An arginine flanked by aromatic and acidic side chains marks this site on the target, a UspA domain-containing protein. Its long stem offers a surface to lie against, and its charged tip can donate hydrogen bonds. None of the binders described here has been made or assayed; their structures and binding outcomes are all predictions.

Target sequence: MLSILLPTDFSKNSRNAIMYALEFFKYQNVKFYVMHAYRNEFYDHGELVSRDVFESVLNKVKTNSQNNLDKLLTELKQIAPNPRYTYHSISADNTLVEEANTIANEQNIDLIVMGTKGKSNARNIVFGSQTFQVLKYVQCPVLAIPENYNNTQPQKILFPTNYLIPYKRRELKLLSVLAKSYRSEIDVIYISTSSKLSMRQEDNQKFIKDTLSPNKVNFIIKDSKKIADAITNHIKDNTIEMITMINTQHSFLEDMLFPSTIDKVSLGLDIPLLAFQNTVRN

Starting binder, 66 residues: EKFPFLLSAGDAINLFHLQFRRFEREGGSIDNAEEFKERFLAEFGDSVEDPEAATDRFLRFVDLRR

Predicted complex (target, then binder):
């Protein structure tokens, strides 16, 4: 049984991510939690000059959230009457980040599925503001779906790693289960100018290999100093349809989220990102 | 740590609440609003659109909810 959180702002992009999840997980028993965290919407309603105005806006936003979620759940049950699925809604006077962390802990959420972009479709960024902040601050795996992306049967999944991360069995098992649903091949790629692994790297490679033993896995070493370029080329050359990354304080995913001014790392992701969270945030 | 983009006031609400919760853990409260404002602007002012107005709006929201 998987528990999956589906944040929504009722936008086209959030709807696309929800539709992706309903098709992608069709062979799994799933509890879906469809969540609208609406605290930011108070900033769309003029000045909050008095307590009476504040309470009036609060009641309006709350009621609209509940009504829109009720309509959405009714629609999802009609579109995906899959007997493996159960649906719950969450309408919350909270921020997306805080509510996602709360629900992930309280309901043991296995994965958050959301769009890479929300209401703003800024052309120069990979992730919209809300998705970026979820990736940065929420301690739960995230599957981020590009806008208009609908290929729900990945044949090849890319997992870039340097073999120096404290790998978690639970996260690798989730990757294994998702890949097995579609008999996906997993390319574990190490991008370095050296072809030799240290003893620590070999132990971690063995841990990955053993944990992914149900899967078809290719272990690849690519000679390059330009990590983003090597990843981009591998995606194109091998028709990669999903990329998995582990977010740590010094990981490639962290560098992609917080590029330096001089050495900006830019990875245009036109495919889904499965991100695992292994960071400490204050 | 800087964001790769400038947050609107509405998009910054996650960051404001995270930092205010941190401030409260350190013994702060809405009664110390000016201290919070100074600290937030020093660390994140360059990450937020119209950061003084955005911070004032957030602090007003917190005050109205108590």
């Amino acid at each position: 049984m998987l528990s999956i959180l589906l944040p929504t702002d009722f936008s086209k992009n959030s709807r696309n991510a929800i539709m992706y999840a309903l098709e992608f997980f069709k062979y799994q028993n799933v509890k879906f939690y469809v969540m609208h965290a609406y605290r930011n919407e108070f900033y769309d309603h003029g000045e909050l000059v008095s307590r009476d105005v504040f309470e009036s806006v609060l009641n309006k936003v709350k009621t609209n959230s509940q009504n829109n979620l009720d309509k959405l759940l009714t629609e999802l049950k009609q579109i995906a009457p899959n007997p493996r699925y159960t649906y719950h809604s969450i309408s919350a006077d909270n921020t997306l980040v805080e509510e996602a962390n709360t629900i992930a802990n309280e309901q043991n959420i296995d994965l958050i599925v959301m769009g890479t972009k929300g209401k703003s479709n800024a052309r120069n960024i990979v992730f919209g503001s809300q998705t970026f902040q979820v990736l940065k601050y929420v301690q739960c795996p995230v599957l981020a779906i590009p806008e208009n992306y609908n290929n729900t049967q990945p044949q090849k999944i890319l997992f870039p790693t340097n073999y120096l991360i404290p790998y978690k069995r639970r996260e690798l098992k989730l990757l294994s289960v998702l890949a097995k649903s579609y008999r996906s091949e997993i390319d574990v790629i190490y991008i370095s100018t050296s072809s030799k692994l240290s003893m620590r790297q070999e132990d971690n490679q063995k841990f990955i290999k053993d944990t992914l033993s149900p899967n078809k896995v290719n272990f690849i070493i690519k000679d390059s100093k330009k990590i983003a370029d090597a990843i981009t080329n591998h995606i194109k050359d091998n028709t990669i349809e999903m990329i998995t990354m582990i977010n740590t304080q010094h990981s490639f995913l962290e560098d992609m989220l917080f590029p330096s001014t001089i050495d900006k790392v830019s990875l245009g992701l036109d495919i889904p990102l499965l991100a695992f969270q292994n960071t400490v945030r204050n | 740590e800087k964001f790769p983009f400038l947050l609107s006031a509405g998009d910054a609400i996650n960051l404001f609440h995270l930092q205010f919760r941190r401030f409260e853990r350190e013994g702060g409260s809405i009664d110390n609003a000016e201290e919070f404002k100074e600290r937030f602007l020093a660390e994140f002012g360059d990450s937020v659109e119209d950061p003084e107005a955005a911070t004032d709006r957030f602090l007003r929201f917190v005050d109205l909810r108590r």

The binder meets the target in three places. Its opening loop lies over the target's Phe132, Lys136 and Tyr137. Its first helix crosses a largely polar area around the target's Arg39, Thr95 and Gln130, and its third helix covers the target's Phe42, Tyr43, Leu48 and Phe54. Each variant is made by editing the best design so far.

The first variant changes asparagine 14 to alanine and leucine 64 to alanine, and is predicted to bind far more weakly. In the first helix, Asn14 hydrogen bonds to the target's Thr95 and Gln130 and to the backbone of its Leu96 and Val97. In the third, Leu64 rests against the target's Leu48 and Phe54. With both trimmed, no reliable bound arrangement emerges. The cause could be the lost polar network, the lost hydrophobic contact or both. Neither edit is kept.

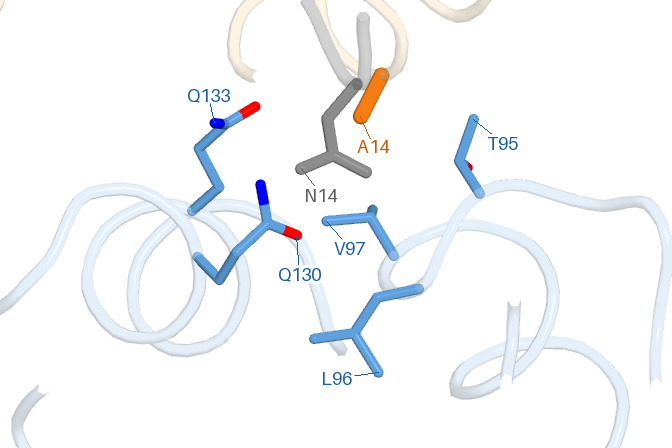
Asparagine 14 to alanine, with the old side chain in gray, the new one in orange, and the target's Thr95, Leu96, Val97, Gln130 and Gln133 in blue. Only one of the repeated predictions is pictured each time, with dashes for its possible hydrogen bonds; the text counts only contacts that most of the models share.

Changing arginine 60 to tyrosine leaves predicted binding about the same. This third-helix position keeps its hydrogen bond to the backbone of the target's Val49, and the ring adds contact with the target's Leu48, while the binder's Phe61 loses touch with the target's Arg39. The starting design stays in place.

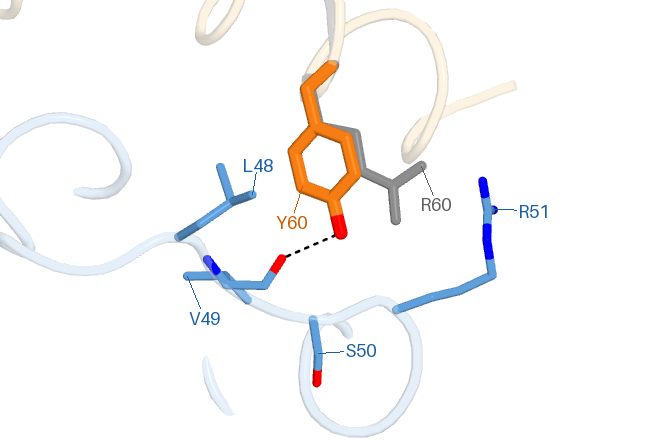
Arginine 60 to tyrosine, beside the target's Leu48, Val49, Ser50 and Arg51.

With phenylalanine 5 changed to glutamine, the binder is predicted to hold about as tightly as before. In the opening loop, Phe5 touches the target's Ile125, Ser129 and Phe132, whereas glutamine reaches only Ile125. The ring apparently contributes little despite its contacts. The edit is not adopted.

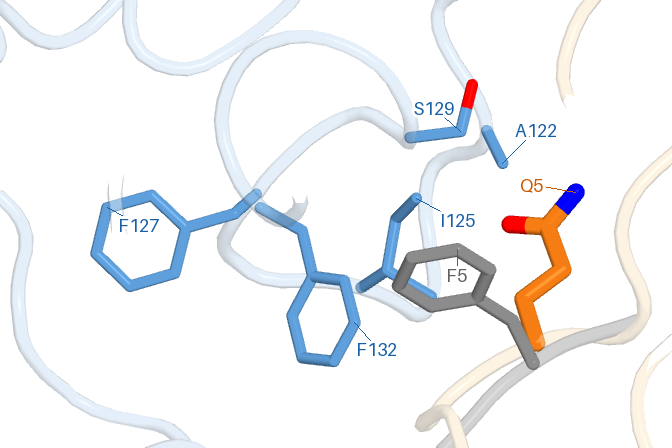
Phenylalanine 5 to glutamine, near the target's Ile125, Ser129 and Phe132.

Arginine 60 to alanine makes no appreciable difference to predicted binding. Alanine gives up the hydrogen bond to the target's Val49 and finds no lasting partner, while the binder's Ile13 gains contact with the target's Arg39. Since arginine, tyrosine and alanine fare alike, this side chain probably carries little of the interface. Arg60 remains.

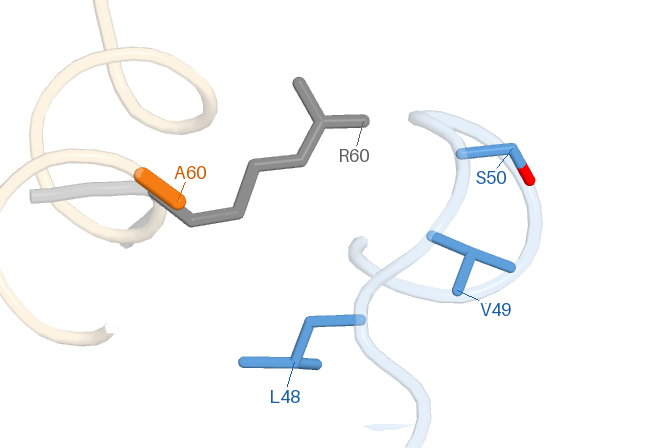
Arginine 60 to alanine, beside the target's Leu48, Val49 and Ser50.

The next variant changes lysine 2 to alanine, and its predicted binding is essentially unchanged. This loop lysine only grazes the target's Phe258, and alanine makes no consistent contact, so there seems little to lose. The edit is set aside.

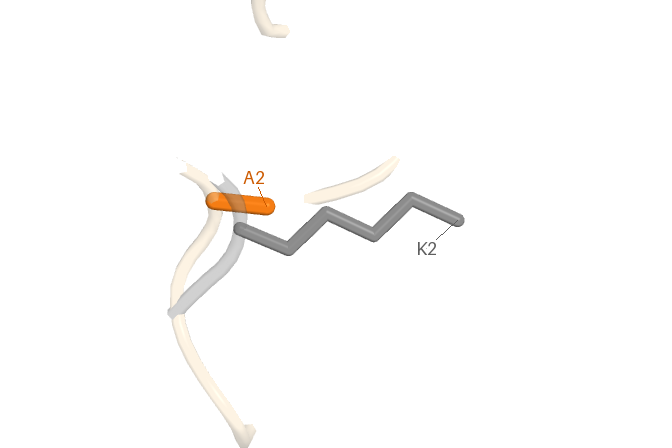
Lysine 2 to alanine, with no target residue near enough to be drawn.

When phenylalanine 3 is changed to aspartate, the binder is predicted to bind more weakly. Phe3 nestles among the target's Phe132, Gln133, Lys136 and Tyr137, and the short, charged aspartate holds none of them steadily. The binder's Glu1 also loses its salt bridge to Lys136, and its Pro4 leaves Phe132. Although new contacts form elsewhere, the result suggests that the ring anchors the loop. Phe3 stays.

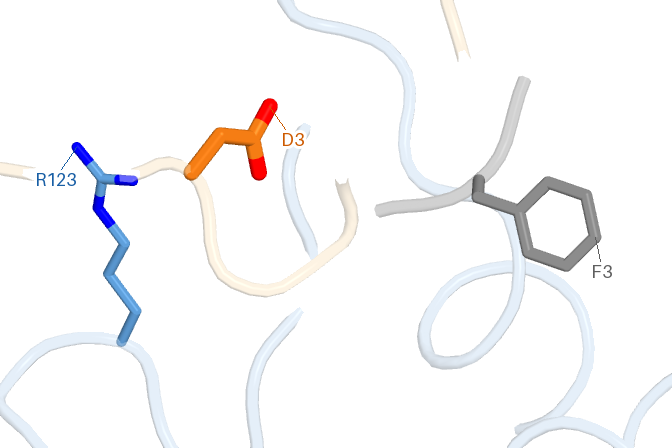
Phenylalanine 3 to aspartate, with the old binder superimposed on the new pose and the target's Arg123 drawn.

A variant changing aspartate 11 to leucine is predicted to bind more weakly. In the first helix, leucine preserves the contact with the target's Ser129 and the backbone hydrogen bond to its Gln133, but cannot reproduce the aspartate's hydrogen bond to its Gln130. That polar pairing appears to be worth more than the packing gained elsewhere, and Asp11 is retained.

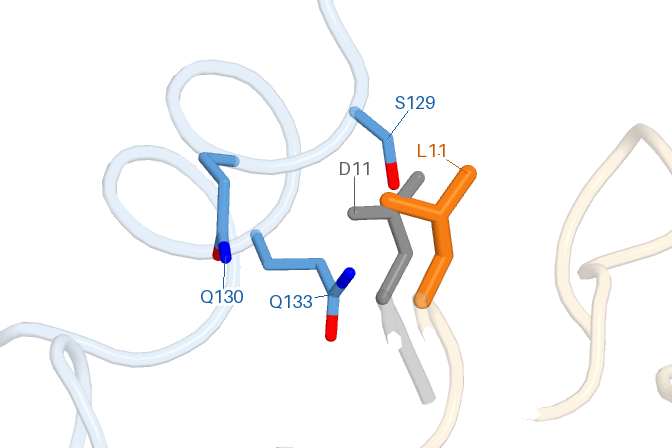
Aspartate 11 to leucine, with the target's Ser129, Gln130 and Gln133.

Changing leucine 15 to isoleucine gives a variant predicted to bind more tightly. Leu15, in the first helix, only brushes the target's Gln133 and Tyr137. Isoleucine, equal in size but branched nearer the backbone, settles against Tyr137. Elsewhere, the binder's Ile13 meets the target's Arg39, and its Ala54 and Phe58 gain backbone hydrogen bonds to the target's Tyr43, so the benefit may reflect both local fit and overall seating. This becomes the best design so far.

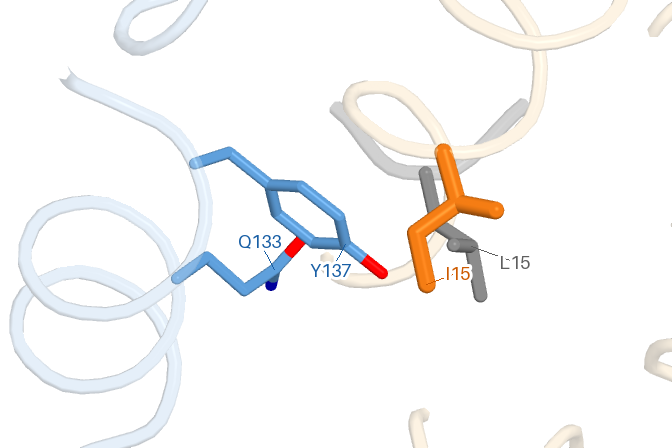
Leucine 15 to isoleucine, beside the target's Gln133 and Tyr137.

The next variant changes phenylalanine 5 to asparagine and alanine 9 to glycine, and is predicted to bind more tightly. Position 5 trades its remaining contact, with the target's Phe132, for a light touch on its Ile125, and Gly9 merely skims the target's Tyr43 and Asp44. The gains lie nearby: the backbone of the binder's Gly10 now hydrogen bonds to the target's Asn40 and Gln130, and the binder's Asn14 also bonds to Asn40. Bonds from Asn14 and Ala54 to the target's Val97 and Tyr43, respectively, disappear. Glycine may let the loop settle closer, but neither edit is tested alone. Both are carried forward.

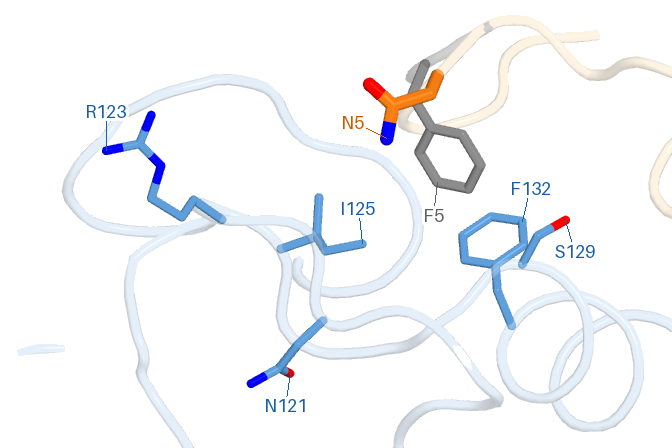
Phenylalanine 5 to asparagine, near the target's Ile125, Ser129 and Phe132.

With histidine 17 changed to glutamine, the binder is predicted to bind more tightly. In the first helix, His17 lies against the target's Arg39, Thr95 and Glu98 but hydrogen bonds only to Arg39. Glutamine keeps all of this and adds hydrogen bonds to the target's Asn94, Thr95 and Glu98. A flexible side chain whose amide both donates and accepts seems well suited to this mixture of partners. Gln17 joins the best design so far.

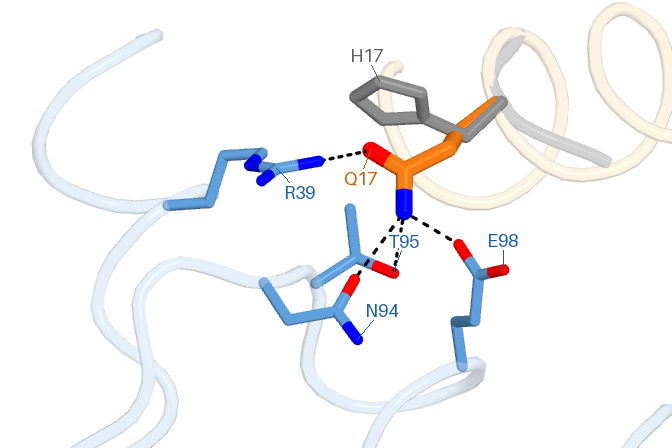
Histidine 17 to glutamine, among the target's Arg39, Asn94, Thr95 and Glu98.

Together, phenylalanine 3 to tryptophan and arginine 66 to leucine yield a variant predicted to bind more weakly. Tryptophan keeps the target's Phe132, Lys136 and Tyr137 and reaches its Gln133 and Phe258 as well. At the binder's tail, Arg66 makes a backbone hydrogen bond to the target's Arg51, which leucine scarcely reaches. The lost bond, an awkward fit of the larger ring or both could be responsible. Both edits are dropped.

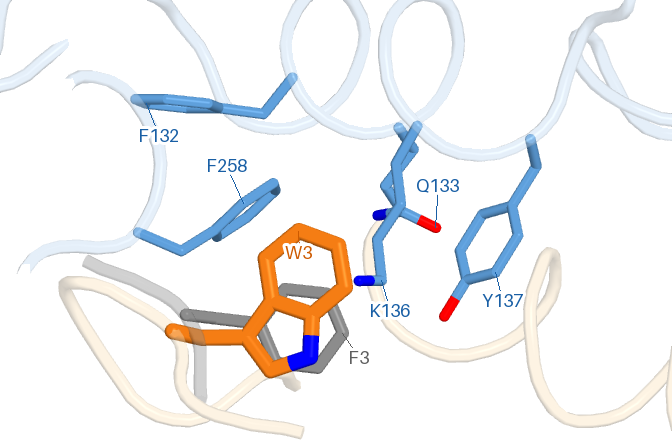
Phenylalanine 3 to tryptophan, with the target's Phe132, Gln133, Lys136, Tyr137 and Phe258.

Arginine 57 to leucine is predicted to weaken binding. From the third helix, Arg57 lies along the target's Tyr43 and Leu48 and hydrogen bonds to the Tyr43 backbone. Leucine touches only the target's Gly46, and the binder's Ile13, Phe58 and Arg60 lose contacts too. Arginine's reach and polar tip probably both matter, and it stays.

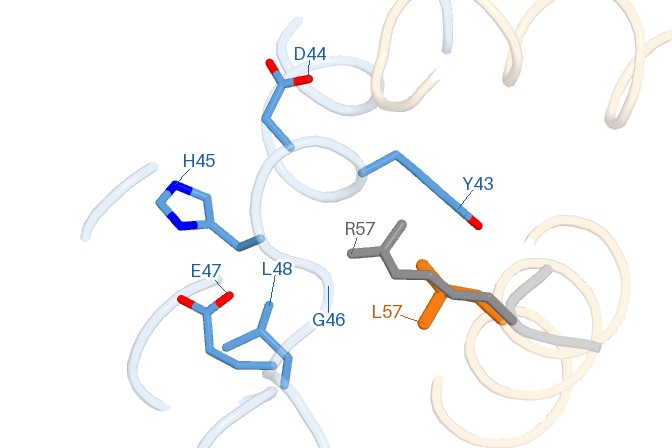
Arginine 57 to leucine, beside the target's stretch from Tyr43 to Leu48.

A variant changing glycine 9 to histidine is predicted to bind more weakly. Neither residue has much direct contact with the target, but the neighboring Gly10 loses its backbone hydrogen bond to the target's Gln130. New bonds from the binder's Asp11 and Arg57 apparently do not compensate. A bulky side chain may disturb the loop's approach, and Gly9 is kept.

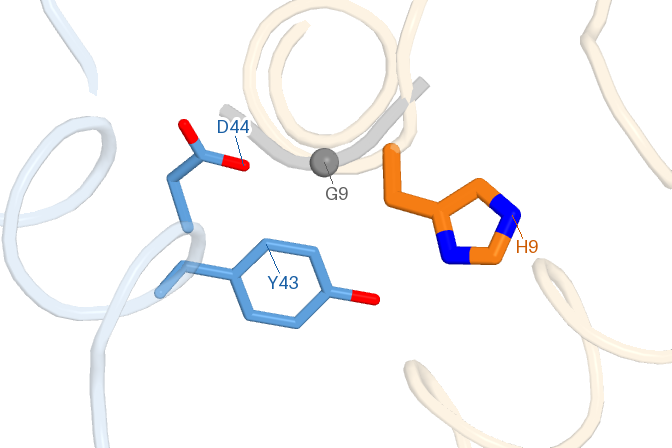
Glycine 9 to histidine, near the target's Tyr43 and Asp44.

When phenylalanine 3 is changed to leucine, the binder is predicted to bind more weakly. Leucine holds the target's Phe132 but not its Lys136 or Tyr137, and the salt bridge from the binder's Glu1 is again lost. Hydrophobic character alone seems insufficient to span this patch, so Phe3 remains.

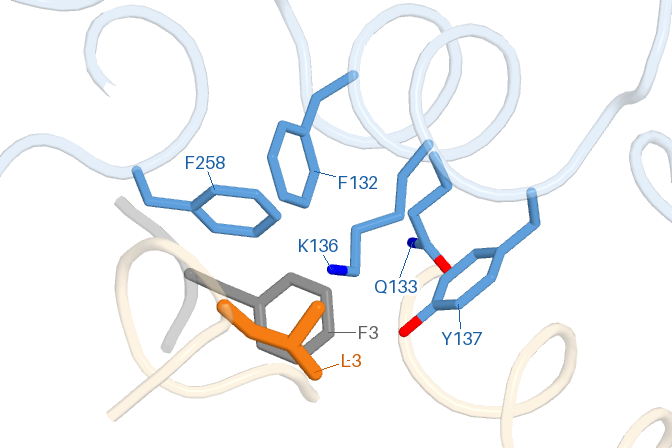
Phenylalanine 3 to leucine, with the target's Phe132, Lys136 and Tyr137.

The next variant changes isoleucine 13 to phenylalanine and phenylalanine 61 to asparagine, and is predicted to bind more weakly. Position 13 keeps the target's Arg39, Asn40 and Tyr43 but loses its Thr95. Phe61 sits among the target's Arg39, Phe42, Tyr43, Leu48 and Phe54, where the small, polar asparagine only grazes the phenylalanines. The binder's Gly10 also loses hydrogen bonds to the target's Asp44 and Gln130. Uncovering the hydrophobic patch is a plausible cause, though the edits cannot be judged separately. Neither is kept.

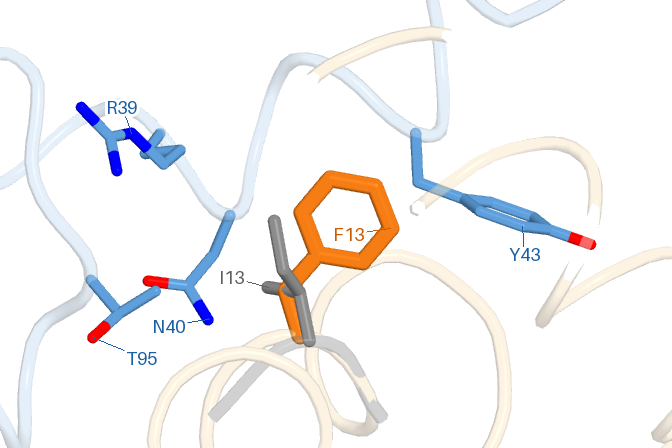
Isoleucine 13 to phenylalanine, among the target's Arg39, Asn40, Tyr43 and Thr95.

The best design overall combines phenylalanine 5 to asparagine, alanine 9 to glycine, leucine 15 to isoleucine and histidine 17 to glutamine. It is predicted to bind far more tightly than the start, with a confidently modelled interface.

Final sequence: EKFPNLLSGGDAINIFQLQFRRFEREGGSIDNAEEFKERFLAEFGDSVEDPEAATDRFLRFVDLRR

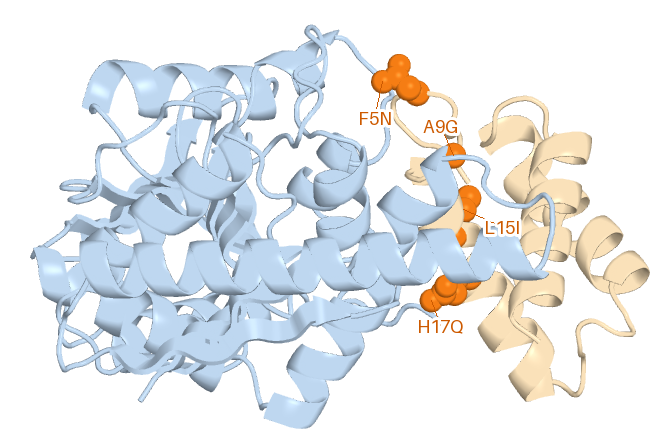
The whole final complex, with the target in pale blue, the binder in pale orange and the side chains that differ from the start as orange spheres.

For this target, the predictions favor a polar center with hydrophobic packing on either side. In the center they favor the binder's Asp11 against the target's Gln130, and Gln17 among the target's Arg39, Asn94, Thr95 and Glu98. On one side, they favor Phe3 across the target's Phe132, Lys136 and Tyr137, with Ile15 also against that tyrosine. On the other, they favor the long, hydrogen-bonding Arg57 along the target's Tyr43.

Evidence from paired edits is less specific, but supports an amide at binder position 14, hydrophobic side chains at 13, 61 and 64, and Asn5 together with Gly9. Positions 2 and 60 appear tolerant. The predictions disfavor removing the ring at position 3, placing a bulky residue such as histidine at 9, and trading the hydrogen-bonding side chains at 11 or 57 for leucine.